Side-chain swaps in a nanobody against ribonuclease PH

The surface this nanobody covers on its target, an alphaproteobacterial protein annotated as ribonuclease PH, has two parts. One is a helical patch with exposed aromatic and aliphatic side chains. The other is the edge of a neighbouring strand, where backbone groups are free to form hydrogen bonds. Every structure and outcome described here is a computational prediction, and none has been measured.

Target sequence: MSDKPDLVNLVNIFFQYAREGNFVELEAMMTDDIEIIESESLPFAGRYTGKKALQNLYTKIMPMLRISEVRQFNLMLGESSVCCEVELIPEGSDEVIELMEMYVFRGDKLCMIKPFYYNHDQVHAVAKANAS

Starting nanobody: EVQLVESGGGLVQPGGSLTLSCAASGFTSNIGLMAWYRQAPGKKRELVAGIFYSGVTFYADSVKGRFTISRDNAKNSVYLQMNSLRAEDTAVYYCAAFSQLPDNDFIMKLYWGQGTLVTVSS

Co-folded model of the target and the binder:
Amino acid sequence: MSDKPDLVNLVNIFFQYAREGNFVELEAMMTDDIEIIESESLPFAGRYTGKKALQNLYTKIMPMLRISEVRQFNLMLGESSVCCEVELIPEGSDEVIELMEMYVFRGDKLCMIKPFYYNHDQVHAVAKANAS
Amino acid sequence: EVQLVESGGGLVQPGGSLTLSCAASGFTSNIGLMAWYRQAPGKKRELVAGIFYSGVTFYADSVKGRFTISRDNAKNSVYLQMNSLRAEDTAVYYCAAFSQLPDNDFIMKLYWGQGTLVTVSS
Repeated sequence: MSDKPDLVNLVNIFFQYAREGNFVELEAMMTDDIEIIESESLPFAGRYTGKKALQNLYTKIMPMLRISEVRQFNLMLGESSVCCEVELIPEGSDEVIELMEMYVFRGDKLCMIKPFYYNHDQVHAVAKANAS
Repeated sequence: EVQLVESGGGLVQPGGSLTLSCAASGFTSNIGLMAWYRQAPGKKRELVAGIFYSGVTFYADSVKGRFTISRDNAKNSVYLQMNSLRAEDTAVYYCAAFSQLPDNDFIMKLYWGQGTLVTVSS
């Protein structure tokens, strides 16, 4: 048993609220200065800041990629972070978009989310196919 | 057994209005995201609009300003108000719910209704 916050448990709670679309509870788990950092080479590139960052990003990604399935597994604990394997499956596609998401904590509050997509060209191709 | 039942489709003239409804049942948890998709003959199914449990919404560019999505969480229902209808809005409209699989904390999946036909004809 650790004297530190149980970060894996916090991430599992975060995932449950995210699945429920419960942004009020999600925001309560975040610092005011939270950042979500999407790589500059992605079609949704940018630094999304503040407690509305997650919902703003979701409203951009969901229509762009037309996600029909999300899988989250293999949580890996670091010093002040948790990494998670994620698979996104676009609707009507054989594609599996693979990424790692890093959740960084300041104490028991989430202060940064940094996704690492394995194949950026794949993400662009899916986004382009859905735009046409 | 989860079910999504659409209603409100029909024939309408260009410029007209129509309200689609969808009632969800059999889900064991809150439905985080409900959405409307549509599929015109010979085309891929496309997202029309979505609404999170919190009330946050998003729309396809082709329907912004004309369509309004809303939901009633107490009734597990989602609605699509369609105004200024055009011939290109003719399609089968599908209700969708994005929710986790029963007894599996790791998978979120789209569930589909059977569809309701909207025809916009001059």

Residues are numbered sequentially along each chain, without an antibody numbering scheme. In the starting model, the binder's CDR1 and CDR2 loops cover the helical patch around target E20, G21, F23, Y58, T59, M62 and P63. CDR3 runs along the strand, pairing with the backbone of target S68, V70 and Q72, and also reaches target R19. Each round makes one swap in the reference, meaning the highest-ranked design so far, and is compared with it.

Round 1 makes the swap F98Y in CDR3, and predicted affinity is lower. The phenylalanine lies against target S68, E69 and V70, while the tyrosine keeps only V70. A new contact between binder V56 and target Q55 does not make up the difference. Since the two side chains differ only by a hydroxyl, this spot probably has trouble accepting the extra polarity or length. F98 stays.

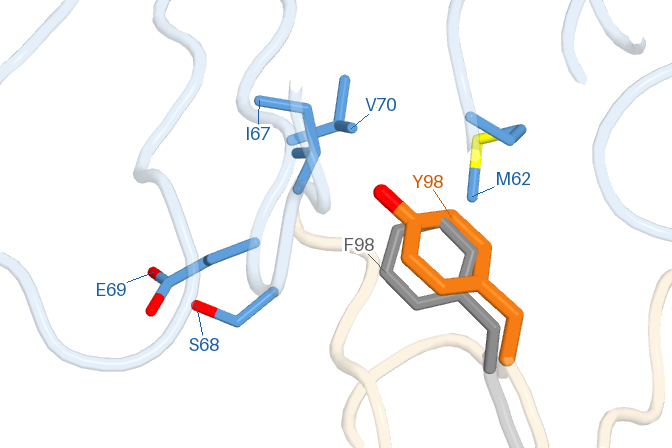
F98Y beside target M62 and I67 to V70, with the old side chain in gray, the new one in orange and target residues in blue. The close-ups each come from a single predicted structure, whose polar contacts are dashed; the discussion ignores those that don't recur across predictions.

Round 2 tries L110S, further along CDR3, and the design ranks lower. Both residues touch target S68 and form a backbone hydrogen bond with it, so the contacts do not explain the drop. Leucine may shield that bond from water better than the small, polar serine can. The reference is unchanged.

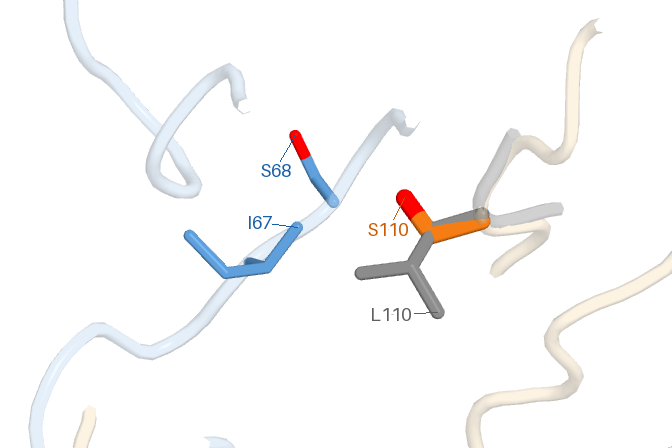
L110S next to target I67 and S68.

With F52G in CDR2, round 3 gives a much lower predicted affinity. The binder's ring nestles against target F23 and Y58, whereas glycine has no side chain and makes no lasting contact. Binder S54 also loses touch with target F23, and binder F98 with target E69. Although binder L33 now reaches target Y58, it seems a poor substitute for a ring within an aromatic cluster. F52 is kept.

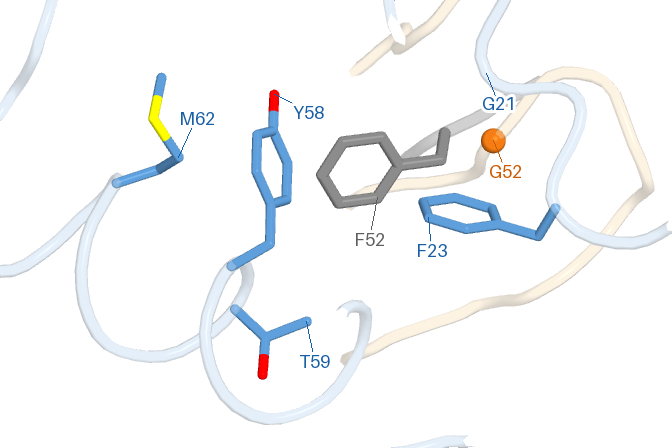
F52G among target G21, F23, Y58, T59 and M62.

In round 4, F58V at the end of CDR2 ranks lower. Phenylalanine spans T59, M62 and P63 on the target helix, and valine reaches only T59. Valine is still hydrophobic, but it appears too short to cover the nonpolar surface of the methionine and proline. The swap is dropped.

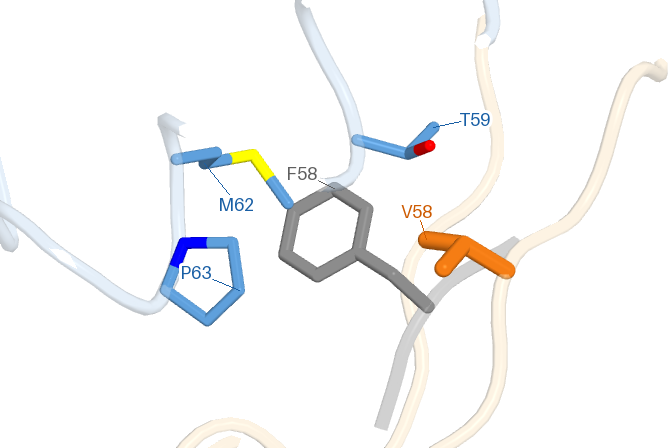
F58V facing target T59, M62 and P63.

Round 5 puts L33W into CDR1, and predicted affinity is far lower. Leucine rests on target M62, while tryptophan, despite its size, finds no stable contact with the target. The likely reading is that the broad, rigid indole cannot use the space that fits a leucine. The starting design remains the reference.

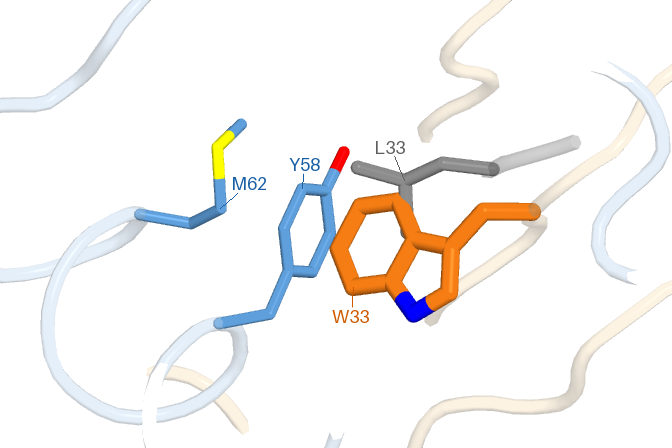
L33W near target Y58 and M62.

Round 6 makes the CDR3 swap F106T, which ranks higher. The backbone hydrogen bond with target Q72 survives, while the ring's packing against that residue is lost. The contacts alone do not account for the gain. Threonine branches close to the backbone and favors an extended chain, so it may help hold the loop in shape for pairing with the target strand. The design with T106 becomes the reference.

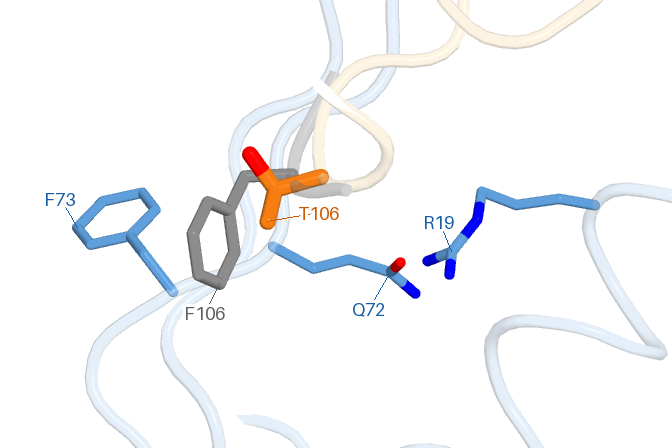
F106T with target R19, Q72 and F73.

D105Y, at the adjacent position, leaves predicted affinity about the same in round 7. Either residue hydrogen-bonds to target R19 through its backbone, and tyrosine also leans against the arginine. That added packing may simply offset the loss of a negative charge near a positive one. The reference keeps D105.

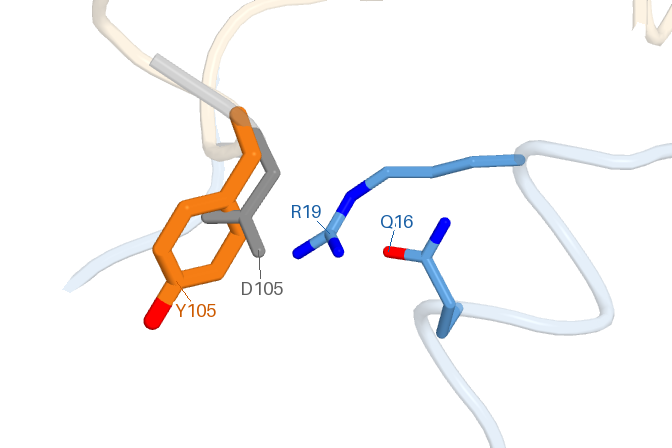
D105Y beside target Q16 and R19.

Round 8 tests Y53I in CDR2, and the variant ranks lower. Isoleucine still touches target G21, as tyrosine does, but binder S54 comes away from target F23 and binder F98 from target E69. A flat ring can lie closely over the exposed backbone of a glycine, and a branched side chain may seat the loop differently. Y53 stays.

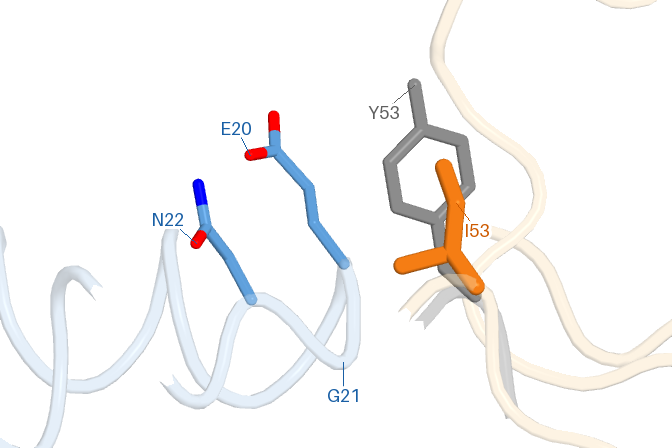
Y53I next to target E20, G21 and N22.

In round 9 the swap is F98M, and predicted affinity is higher. In the current reference, the phenylalanine touches target M62, I67, S68, E69 and V70, while methionine holds only S68. Nearby, target R66 trades a hydrogen bond with binder R45 for packing against binder L47. Touching more residues is evidently no guarantee of a higher rank, and a flexible nonpolar chain may fit beside the strand with less strain than a rigid ring. M98 is carried forward with T106.

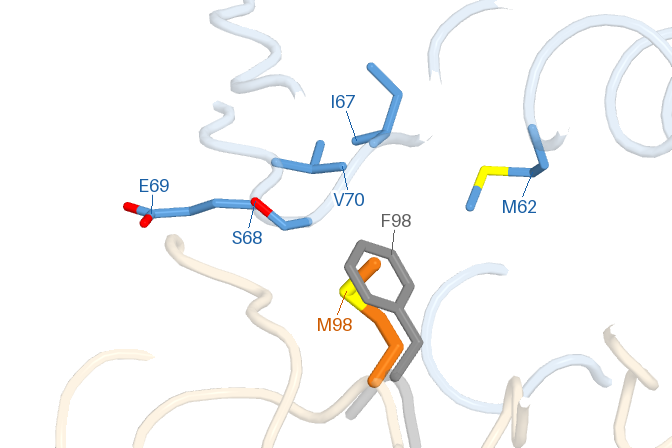
F98M beside target M62 and I67 to V70.

Round 10 tries T106G, and the design ranks far lower. The backbone hydrogen bond with target Q72 disappears, leaving glycine only grazing V70, R71 and Q72. Binder D105 loses its hydrogen bond to target R19, and binder M98 its contact with target S68. A new salt bridge between binder E46 and target R66 does not compensate. Both phenylalanine and threonine support the backbone pairing, which suggests that glycine makes this stretch too flexible to hold it. T106 is retained.

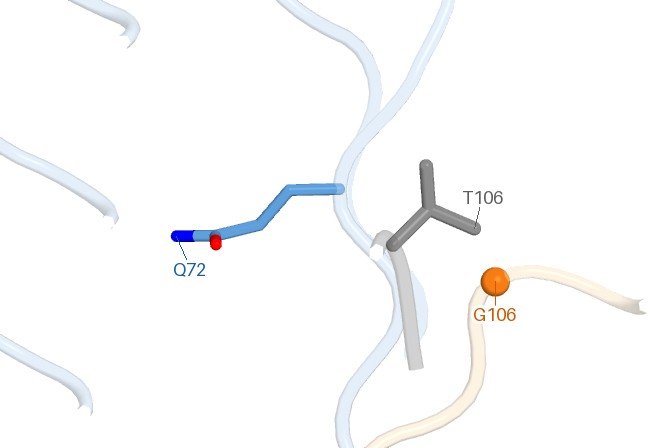
T106G opposite target Q72.

Predicted affinity is much lower with F58L, the swap in round 11. Like valine, leucine keeps target T59 and gives up M62 and P63. Other contacts shift as well, with binder F52 and S54 gaining contacts to target G21 and binder L47 leaving target R66. Leucine's extra length does not recover the ring's coverage, so shape probably matters here as well as size. The reference stands.

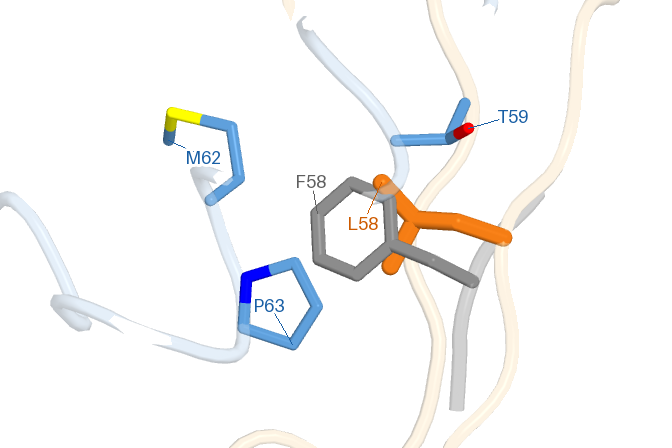
F58L facing target T59, M62 and P63.

Round 12 makes the swap M98Q, which ranks far lower. Methionine's contact with target S68 goes, and glutamine forms no steady one in its place. The two are similar in length and flexibility, so polarity is the likely cause: an amide is costly to remove from water unless it finds hydrogen-bond partners. This agrees with tyrosine ranking below phenylalanine at the same position. M98 stays.

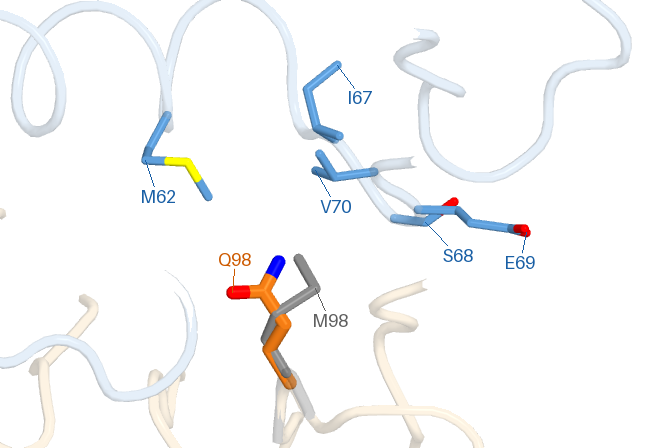
M98Q beside target M62 and I67 to V70.

In round 13, L101D in CDR3 leaves the ranking essentially unchanged. Neither residue is in sustained contact with the target, which probably explains why so different a side chain is tolerated. Elsewhere, binder T106 gains a hydrogen bond to target R71, while binder M98 leaves target S68 and binder D105 loses its hydrogen bond to target R19. The swap is not carried forward.

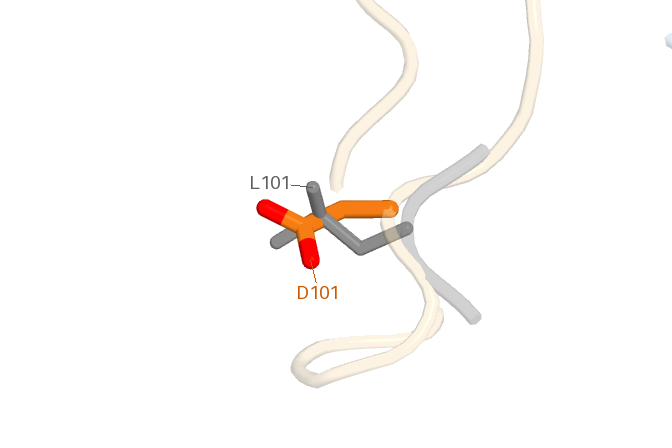
L101D, with no target residue close enough to be drawn.

Round 14 introduces I107W, also in CDR3, and predicted affinity holds about level. Isoleucine lies against target E69 and R71. Tryptophan keeps only R71, while binder T106 picks up a further hydrogen bond to the backbone of target Q72. The long, flexible target side chains here may make room for bulk without rewarding it. I107 remains.

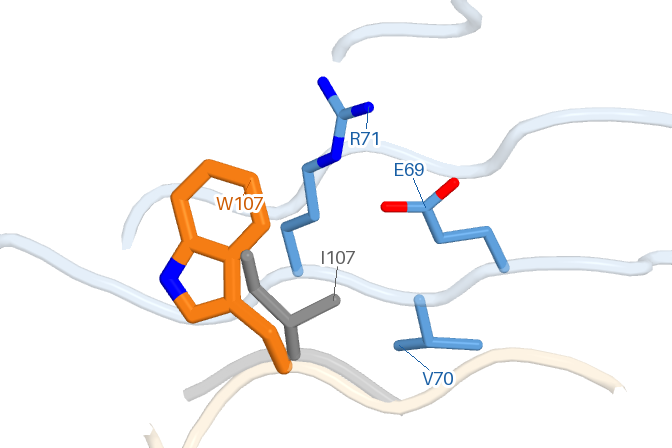
I107W alongside target E69, V70 and R71.

F58M, in round 15, ranks lower than the reference. Methionine reaches target T59, M62 and P63, just as phenylalanine does, though binder L47 slips off target R66 and binder K109 off target E69. Reaching the same residues is apparently not enough. Taken with valine and leucine, this suggests that the helix is best covered by a flat, rigid aromatic face. F58 is kept.

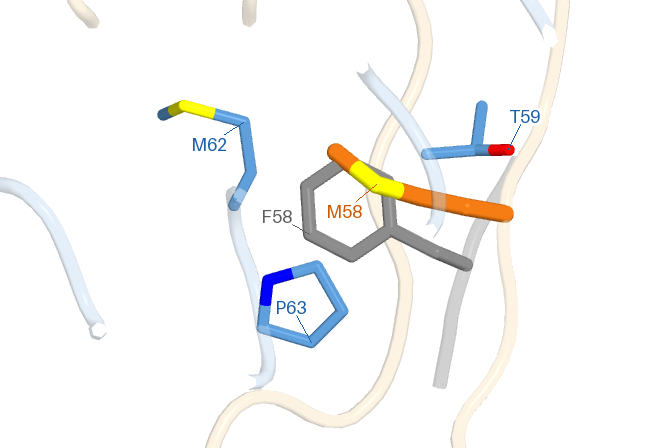
F58M facing target T59, M62 and P63.

Round 16 makes the CDR1 swap N30I, and predicted affinity is higher. In the reference, asparagine only brushes target R19 and E20, whereas isoleucine settles against E20. Binder D105 also gains packing against target R19. Glutamate has a nonpolar stem beneath its charged tip, and isoleucine plausibly suits that stem better than an amide does. I30 joins the reference.

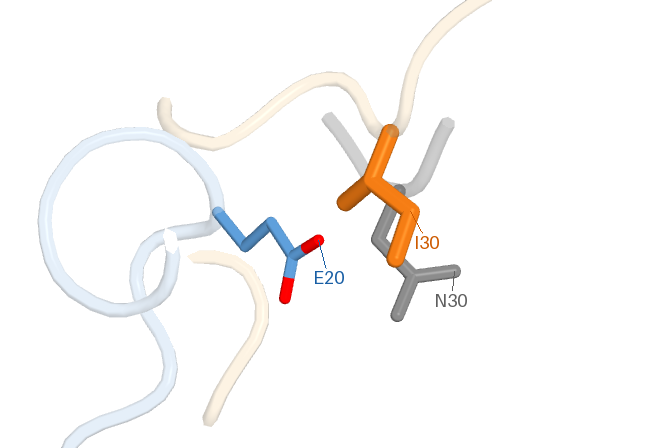
N30I next to target E20.

With S54D in CDR2, the round 17 design ranks lower. Serine touches target F23 and makes a backbone-to-backbone hydrogen bond with target G21. Aspartate still touches F23, but bonds to the backbone of F23 instead of G21. Further off, binder D105 loses its packing and salt bridge with target R19, and binder L47 leaves target R66. Fitting a charged group beside the aromatic patch may shift the binder enough to disturb these contacts. S54 stays.

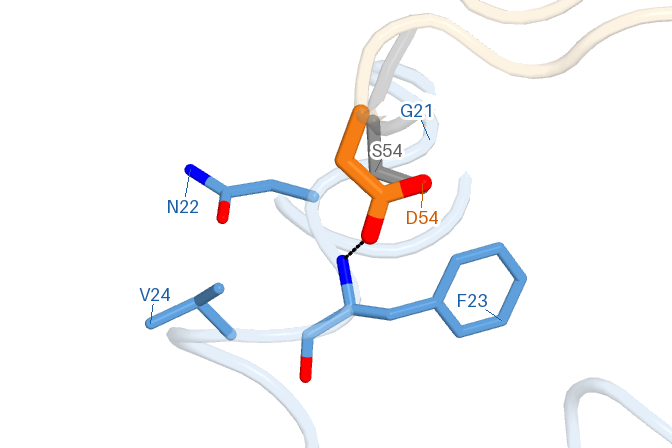
S54D among target G21, N22, F23 and V24.

The highest-ranked design of the series is the one from round 16, carrying N30I, F98M and F106T. It ranks far higher than the starting nanobody, and its interface is predicted with confidence.

Final nanobody: EVQLVESGGGLVQPGGSLTLSCAASGFTSIIGLMAWYRQAPGKKRELVAGIFYSGVTFYADSVKGRFTISRDNAKNSVYLQMNSLRAEDTAVYYCAAMSQLPDNDTIMKLYWGQGTLVTVSS

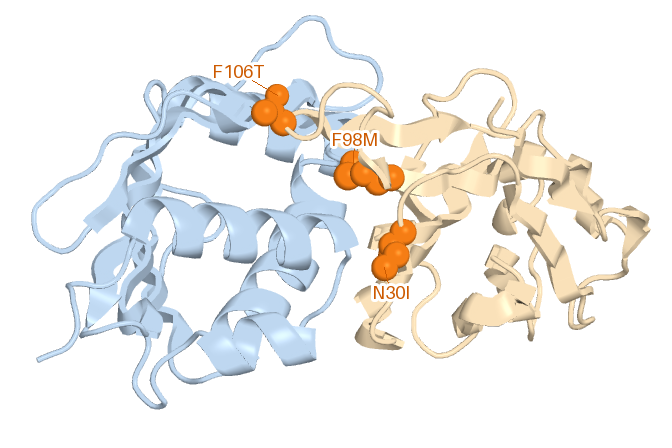
The whole final complex, with the target in pale blue, the binder in pale orange and the side chains that differ from the start as orange spheres.

On the target's helical patch, the predictions favor aromatic side chains from CDR2: binder F52 against target F23 and Y58, binder Y53 over target G21, and binder F58 across target T59, M62 and P63. Around these rings they favor isoleucine at binder position 30 against target E20, leucine at 33, and a small, neutral serine at 54.

Along the strand, they favor a CDR3 whose residues 106, 108 and 110 pair with the backbone of target Q72, V70 and S68. Of the side chains tried, threonine does best at binder position 106, flexible and nonpolar methionine at 98, and leucine at 110. Binder positions 101, 105 and 107 each accept a very different residue with little change in rank. For higher predicted affinity, the binder should avoid glycine at 52 or 106, a polar group at 98, tryptophan at 33, aspartate at 54, serine at 110, and aliphatic replacements for the rings at 53 and 58.